# Designing a nanobody against a DUF2750 protein

The surface covered by this nanobody combined acidic side chains with hydrophobic strand residues, bordered by helices. It belonged to a DUF2750 domain-containing protein from Pseudomonas morbosilactucae.

Target sequence: MTAHPQKLHNLLQMAPEARLDYFIRKIADFEVVWALVDAQGHLARGLDRSSVPFWPEEAIATLCACGPWQGFSAQPMVVTDFLARCPGLQVEVFPVPDQPGLRPDMAELVQQIREELAQYE

Starting nanobody: QVQLQESGGGLVQAGGSLRLSCAKSGRDSTLIDVGWFRQAPGKEREFVAAIKWLRGRTNYADSVKGRFTILRDKGMNTAYLQMNSLEPEDTAVYYCAARVIDRSTGGLAEFWGQGTQVTVSS

Here is the predicted structure of the unmutated complex.
């Protein structure tokens, strides 16, 4: 339910590539992805206004509701719905305070997630 | 509102079998997974088994692997726990729990059943 504080601290210190790997494994395992939304339900956007940040866990997304995303709330999305939206999005994977997330090629990201999901079958 | 209704508990001799059911009813929501947990007197509630609703992946506690099987019937919104080769140590109140996304709020919620007693006599 609530992530252990030491686990959260360790995750926030990971390099961007490690956070991408963690994201793929966790959303394939949990089958839920986390976004941030404002009071009107609009998705948070990155500084470039074209990317949308996503996180592997609720507690992590909630910790990142700071700075430009002050007052935003974590919102879950089923992994299959997330994948269906990917053709129309540029995702920023697992940004943390003061450290941006990777912006992967979206076709590669979708393929990696589908491959990870298949390992759990 | 979402409700989980458990059934199938009771008294059984060691070596016997029981099947527990957990039926979801109530407002429209998307099931993510369903799990079974148990709590023996004086002990912490412990994980028993879980199933991912859409893809059907299962997970089991080591203490029940090979003896218990979790199943789902998506058409009936019902999960089952088939318990074979029961031992006195399996005696506990068994609870089902589900994670859902509520379609009206879009939020993730967790619901629990009231529990059903399983008693295994030697």
């Amino acid at each position: 339910m609530t992530a252990h504080p030491q686990k959260l601290h360790n995750l926030l210190q990971m390099a961007p590539e490690a956070r991408l790997d963690y994201f793929i494994r966790k959303i394939a395992d949990f089958e839920v992805v986390w976004a941030l939304v404002d009071a009107q339900g609009h998705l948070a956007r990155g500084l470039d206004r074209s990317s949308v940040p996503f996180w592997p866990e609720e507690a992590i997304a909630t910790l990142c509701a700071c700075g430009p995303w002050q007052g935003f709330s974590a919102q879950p999305m089923v992994v299959t719905d997330f994948l269906a939206r990917c053709p129309g999005l540029q995702v920023e994977v697992f940004p943390v305070p003061d450290q941006p997330g990777l912006r992967p090629d979206m076709a590669e990201l979708v393929q990696q997630i589908r491959e990870e999901l298949a390992q759990y079958e | 509102q979402v409700q989980l209704q458990e059934s199938g508990g009771g008294l059984v001799q060691a070596g016997g079998s029981l099947r527990l059911s957990c039926a979801k009813s109530g407002r429209d929501s998307t099931l993510i997974d369903v799990g079974w947990f148990r709590q023996a007197p004086g002990k912490e509630r412990e994980f028993v088994a879980a199933i991912k609703w859409l893809r059907g992946r299962t997970n089991y506690a080591d203490s029940v692997k090979g003896r218990f099987t979790i199943l789902r019937d998506k058409g009936m919104n019902t999960a089952y726990l088939q318990m074979n080769s029961l031992e006195p140590e399996d005696t506990a109140v068994y609870y089902c729990a589900a994670r859902v996304i509520d379609r009206s709020t879009g939020g993730l919620a967790e619901f629990w059943g009231q529990g059903t007693q399983v008693t295994v006599s030697s």

On the target, D29 and E31 supplied negative charge, while V32, W34, P76 and V78 offered nonpolar surface. Numbering is sequential along each chain and follows no antibody scheme. All structures and binding effects came from computation rather than experiment.

Each variant was built on the reference, the best design so far. Edited residues belong to the nanobody's binding loops, CDR1 to CDR3, and their contact partners belong to the target.

## 1. L54I, R55S, I101V and G106K

L54I and R55S altered CDR2, while I101V and G106K altered CDR3. The starting design had no reliable pose from which to read contacts.

Predicted affinity increased, and this variant became the reference. I54 and S55 made backbone hydrogen bonds to E31, with S55 adding a further hydrogen bond to it. I54 packed against E31 and T80, S55 against Y120, V101 against V78, and K106 against Q75. A small hydroxyl plausibly suited the acidic E31, although no edit could be credited alone.

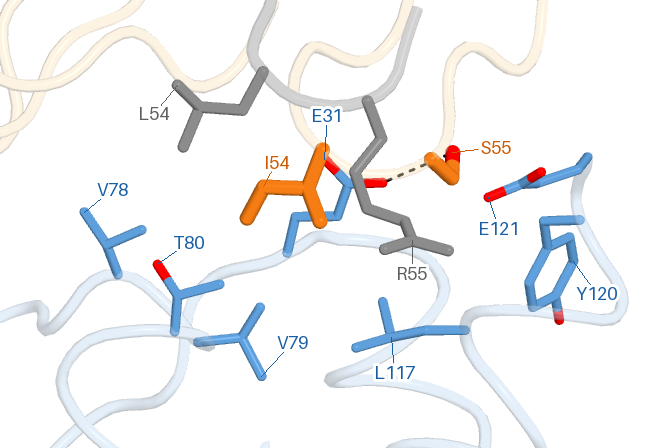
R55S and L54I near target E31, T80 and Y120, with old side chains gray, new ones orange and target residues blue. Dashes in these pictures mark polar contacts in a single prediction; the text follows the consensus of the predictions, so the two can differ.

## 2. I54N and R103T

I54N put an amide where isoleucine had rested against E31 and T80. In CDR3, R103T shortened a residue that only grazed D81.

Predicted binding was greatly reduced, and no dependable pose remained. Asparagine may have been a poor substitute for nonpolar packing.

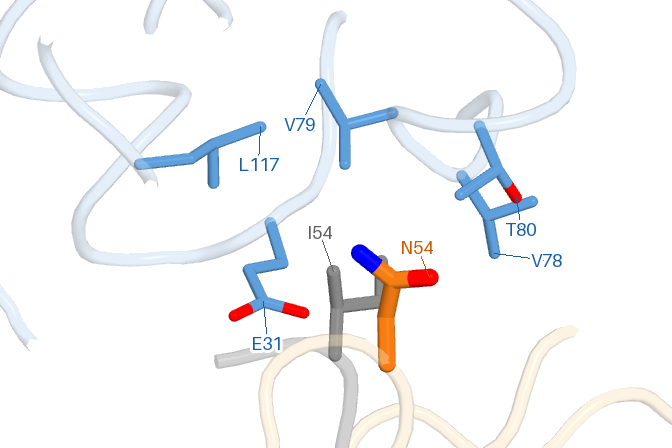
I54N beside target E31 and T80.

## 3. R57E and R103W

R57E reversed the charge of a CDR2 residue salt-bridged to D29 and lying against Y120. R103W placed an indole at the marginal D81 contact.

Predicted affinity decreased sharply. The nanobody could not be placed reliably, perhaps because glutamate was repelled by D29.

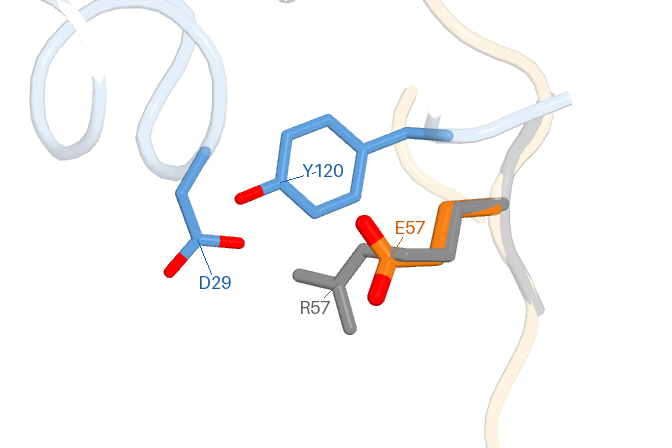
R57E overlaid on the reference pose, near target D29 and Y120.

## 4. T30G, I32W, S55T and K106L

T30G and I32W changed CDR1 residues that leaned on V78. S55T added a methyl to the serine bonded to E31, and K106L replaced the lysine against Q75.

The result was a large decrease in predicted affinity, with no trustworthy pose. Glycine may have surrendered packing while tryptophan crowded the same patch.

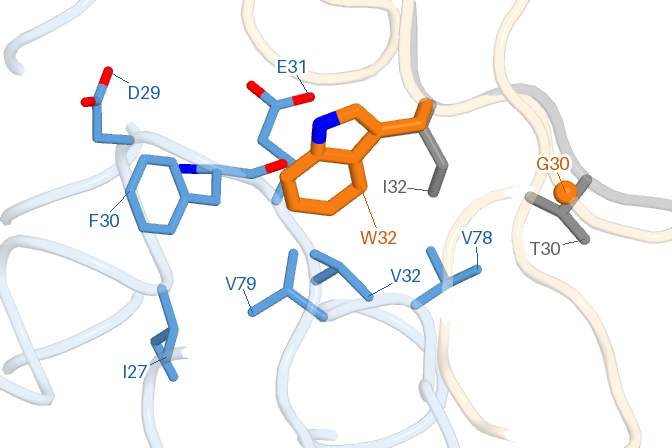
I32W and T30G overlaid on the reference pose, near target V32 and V78.

## 5. R57V and L108W

R57V removed the arginine paired with D29. L108W enlarged the CDR3 leucine that lay against W34 and P76.

Predicted binding was much reduced, leaving the interface uncertain. Either the missing charge or the oversized ring could have been responsible.

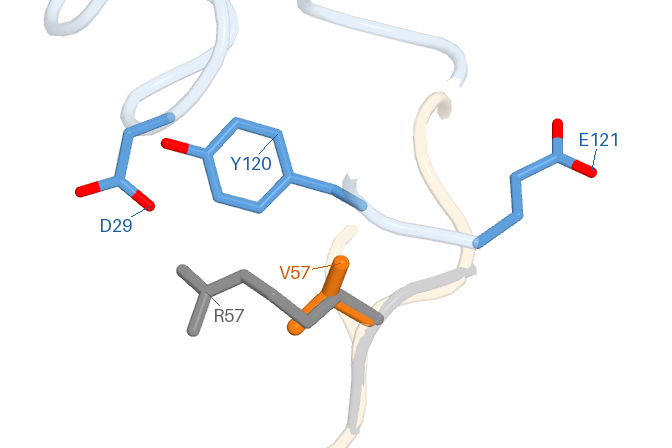
R57V overlaid on the reference pose, near target D29 and Y120.

## 6. I54L and K106G

I54L and K106G restored the starting residues at positions that touched E31 and T80, and Q75, respectively.

Predicted affinity decreased steeply, and no reliable pose emerged. The retained S55 and V101 were therefore insufficient by themselves. Isoleucine's shape, lysine's packing or both probably mattered.

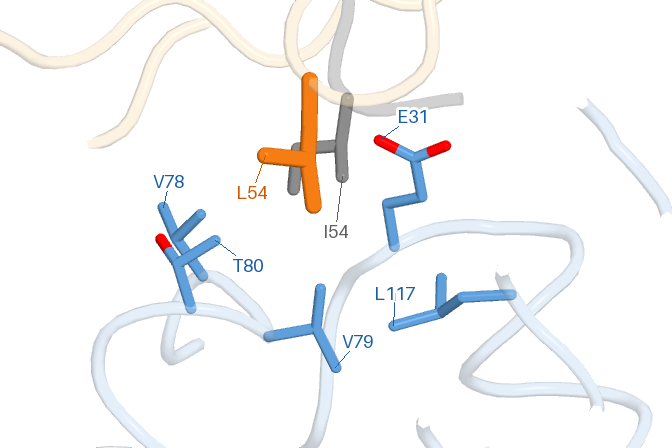
I54L beside target E31 and T80.

## 7. I32Y and R103K

I32Y introduced an aromatic ring at the V78 contact, while R103K kept a positive charge near D81.

A large reduction in predicted binding followed, without a credible pose. Since the lysine edit was conservative, tyrosine's bulk seemed the likelier cause.

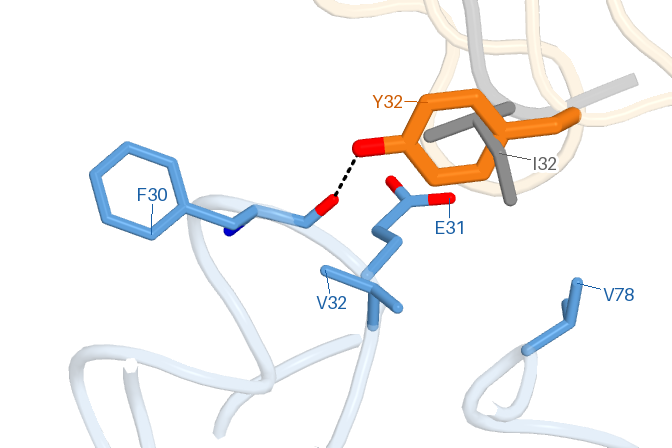
I32Y near target V32 and V78.

## 8. K52G and I54N

K52G removed a CDR2 side chain resting on E31. I54N made the nearby contact with E31 and T80 polar.

Predicted affinity decreased greatly, and the nanobody's placement became unclear. Both edits may have stripped packing from around E31, with glycine also loosening the loop.

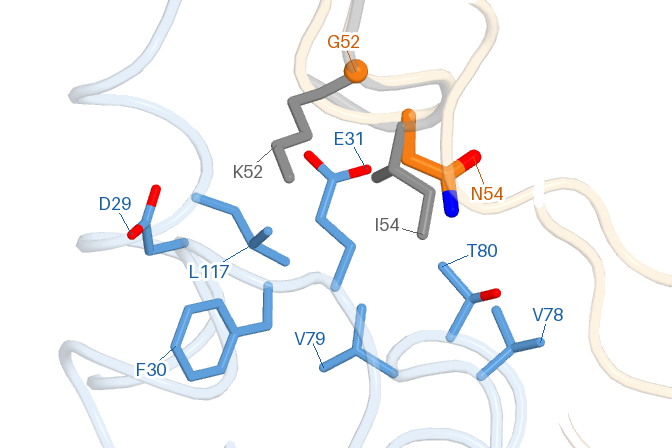
I54N and K52G overlaid on the reference pose, near target D29, E31 and T80.

## 9. S55G, R57M, V101F and G107Y

S55G and R57M removed the hydroxyl facing E31 and the charge facing D29. V101F enlarged the residue on V78, and G107Y replaced a glycine that skimmed P76.

Predicted binding was severely reduced. No convincing pose survived, possibly because CDR2 lost polar partners while CDR3 became crowded.

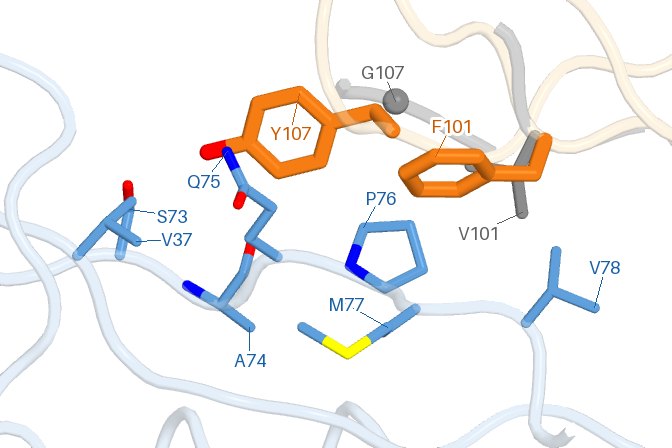
V101F and G107Y overlaid on the reference pose, near target Q75, P76 and V78.

## 10. K52H and L108S

K52H exchanged the lysine on E31 for a shorter, mostly neutral residue. L108S replaced the leucine against W34 and P76.

Together they caused a steep decrease in predicted affinity and left the pose unresolved. Serine probably could not cover that nonpolar patch, and histidine may have suited its acidic surroundings less well than lysine.

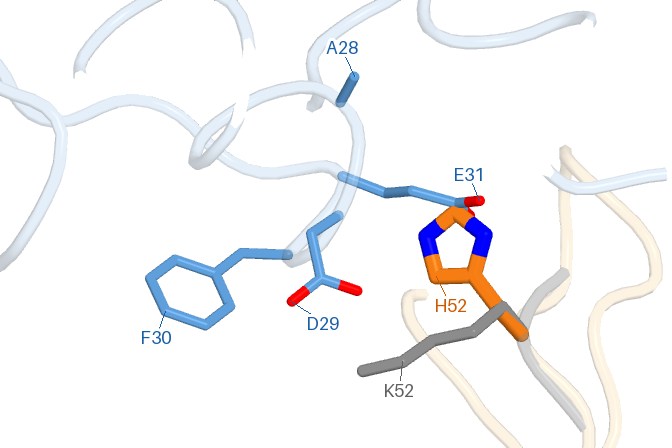
K52H overlaid on the reference pose, near target D29 and E31.

## 11. I32L and R103H

I32L moved the branch point of the side chain on V78. R103H replaced the arginine that brushed D81.

Predicted binding was improved, and both edits entered the reference. L32 reached V32 as well as V78, while H103 still scarcely met D81. Elsewhere, nanobody K52 gained a salt bridge to D29. Leucine's broader packing was a plausible explanation, though the edits were not tested separately.

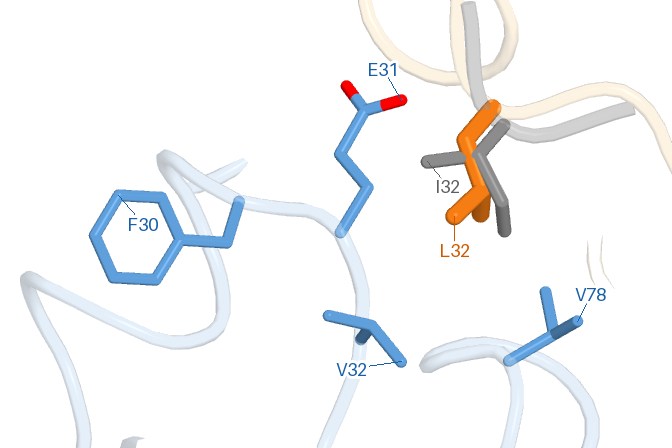
I32L near target V32 and V78.

## 12. I54D, S55R, H103V and G107W

I54D and S55R put charges on residues hydrogen-bonded to E31. H103V and G107W changed the faint contacts with D81 and P76.

Against the new reference, predicted affinity decreased sharply, and no pose could be trusted. Aspartate may have repelled E31, while arginine and tryptophan may have lacked room.

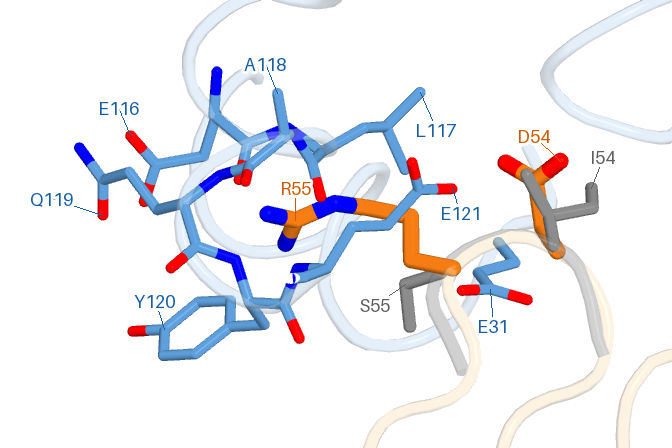
S55R and I54D overlaid on the reference pose, near target E31, L117 and Y120.

## 13. I54L and K106R

I54L swapped isomers against E31 and T80, and K106R preserved the charge beside Q75.

Predicted binding was greatly reduced, although a pose remained. L54 and R106 kept their predecessors' contacts, but nanobody K52 lost its D29 salt bridge and W53 its backbone hydrogen bond to E31. Isoleucine's branching near the backbone may have helped shape CDR2, though an effect of K106R could not be excluded.

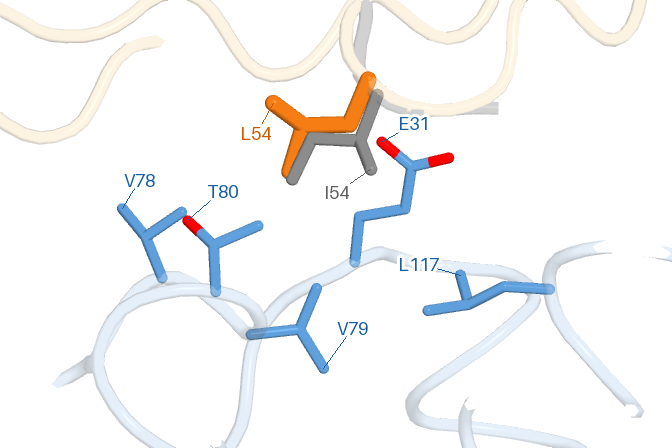
I54L among target E31, V78 and T80.

## 14. L32N, I54L, R99N and K106H

L32N made the contact with V32 and V78 polar, and R99N shortened a CDR3 residue hydrogen-bonded to the F30 backbone. I54L altered the residue on E31 and T80, and K106H the one on Q75.

The decrease in predicted affinity was large, with no reliable placement. Lost hydrophobic packing and a shorter reach toward F30 were both possible causes.

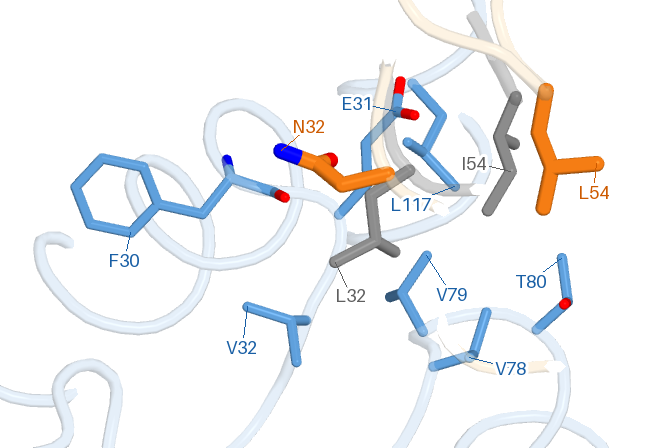
I54L and L32N overlaid on the reference pose, near target E31, V32, V78 and T80.

## 15. T105R and G107A

T105R changed a CDR3 residue with no persistent target contact. G107A added a methyl to the glycine that skimmed P76.

Predicted affinity increased, and both edits were kept. R105 found no steady partner and A107 still only brushed P76, so their contacts did not explain the gain.

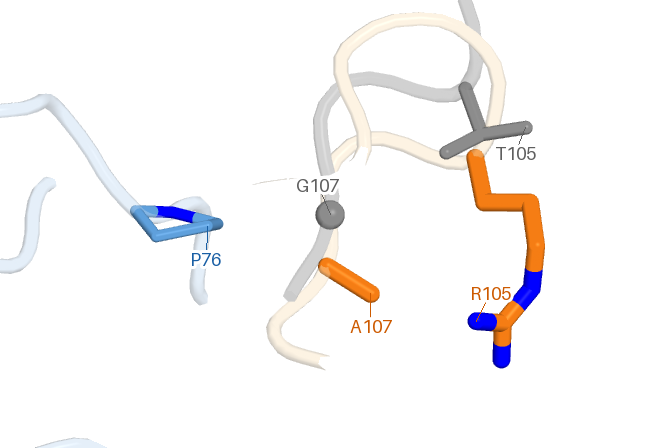
G107A and T105R, shown with target P76.

## What the predictions favored

Variant 15 was the best overall, with predicted binding greatly improved over the start and a moderately confident interface. It carried I32L, L54I, R55S, I101V, R103H, T105R, G106K and G107A.

Final nanobody: QVQLQESGGGLVQAGGSLRLSCAKSGRDSTLLDVGWFRQAPGKEREFVAAIKWISGRTNYADSVKGRFTILRDKGMNTAYLQMNSLEPEDTAVYYCAARVVDHSRKALAEFWGQGTQVTVSS

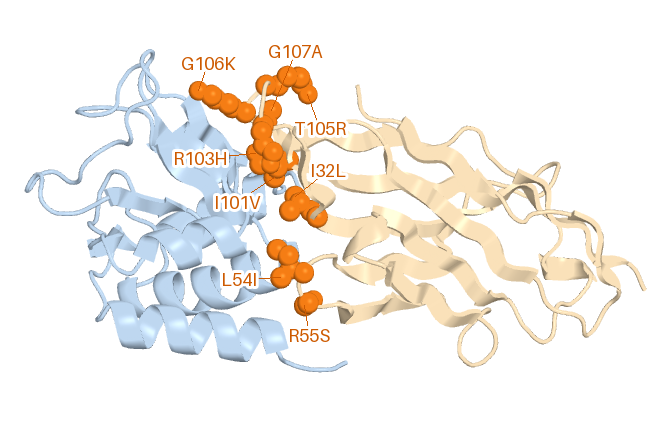
The final complex, with the target pale blue, the nanobody pale orange and side chains differing from the start as orange spheres.

Around target D29 to E31, the predictions favored hydrogen bonding and positive charge. Nanobody W53, I54 and S55 made backbone hydrogen bonds to E31, with isoleucine preferred at 54 and small, polar serine at 55. K52 paired with D29, and R99 bonded to the F30 backbone. R57, earlier paired with D29, reached the E116 backbone in the final model.

Along the target's strands, they favored modest, mostly aliphatic side chains: nanobody T30 on V78, L32 on V32 and neighboring E31, V101 on P76 and V78, and L108 on W34 and P76. The longer K106 lay against Q75.

Because edits always came in groups, these preferences remained inferences. The predictions argued against aromatic bulk at nanobody positions 32, 101, 107 and 108, against losing positive charge at 52 or 57, and against replacing I54, even with leucine.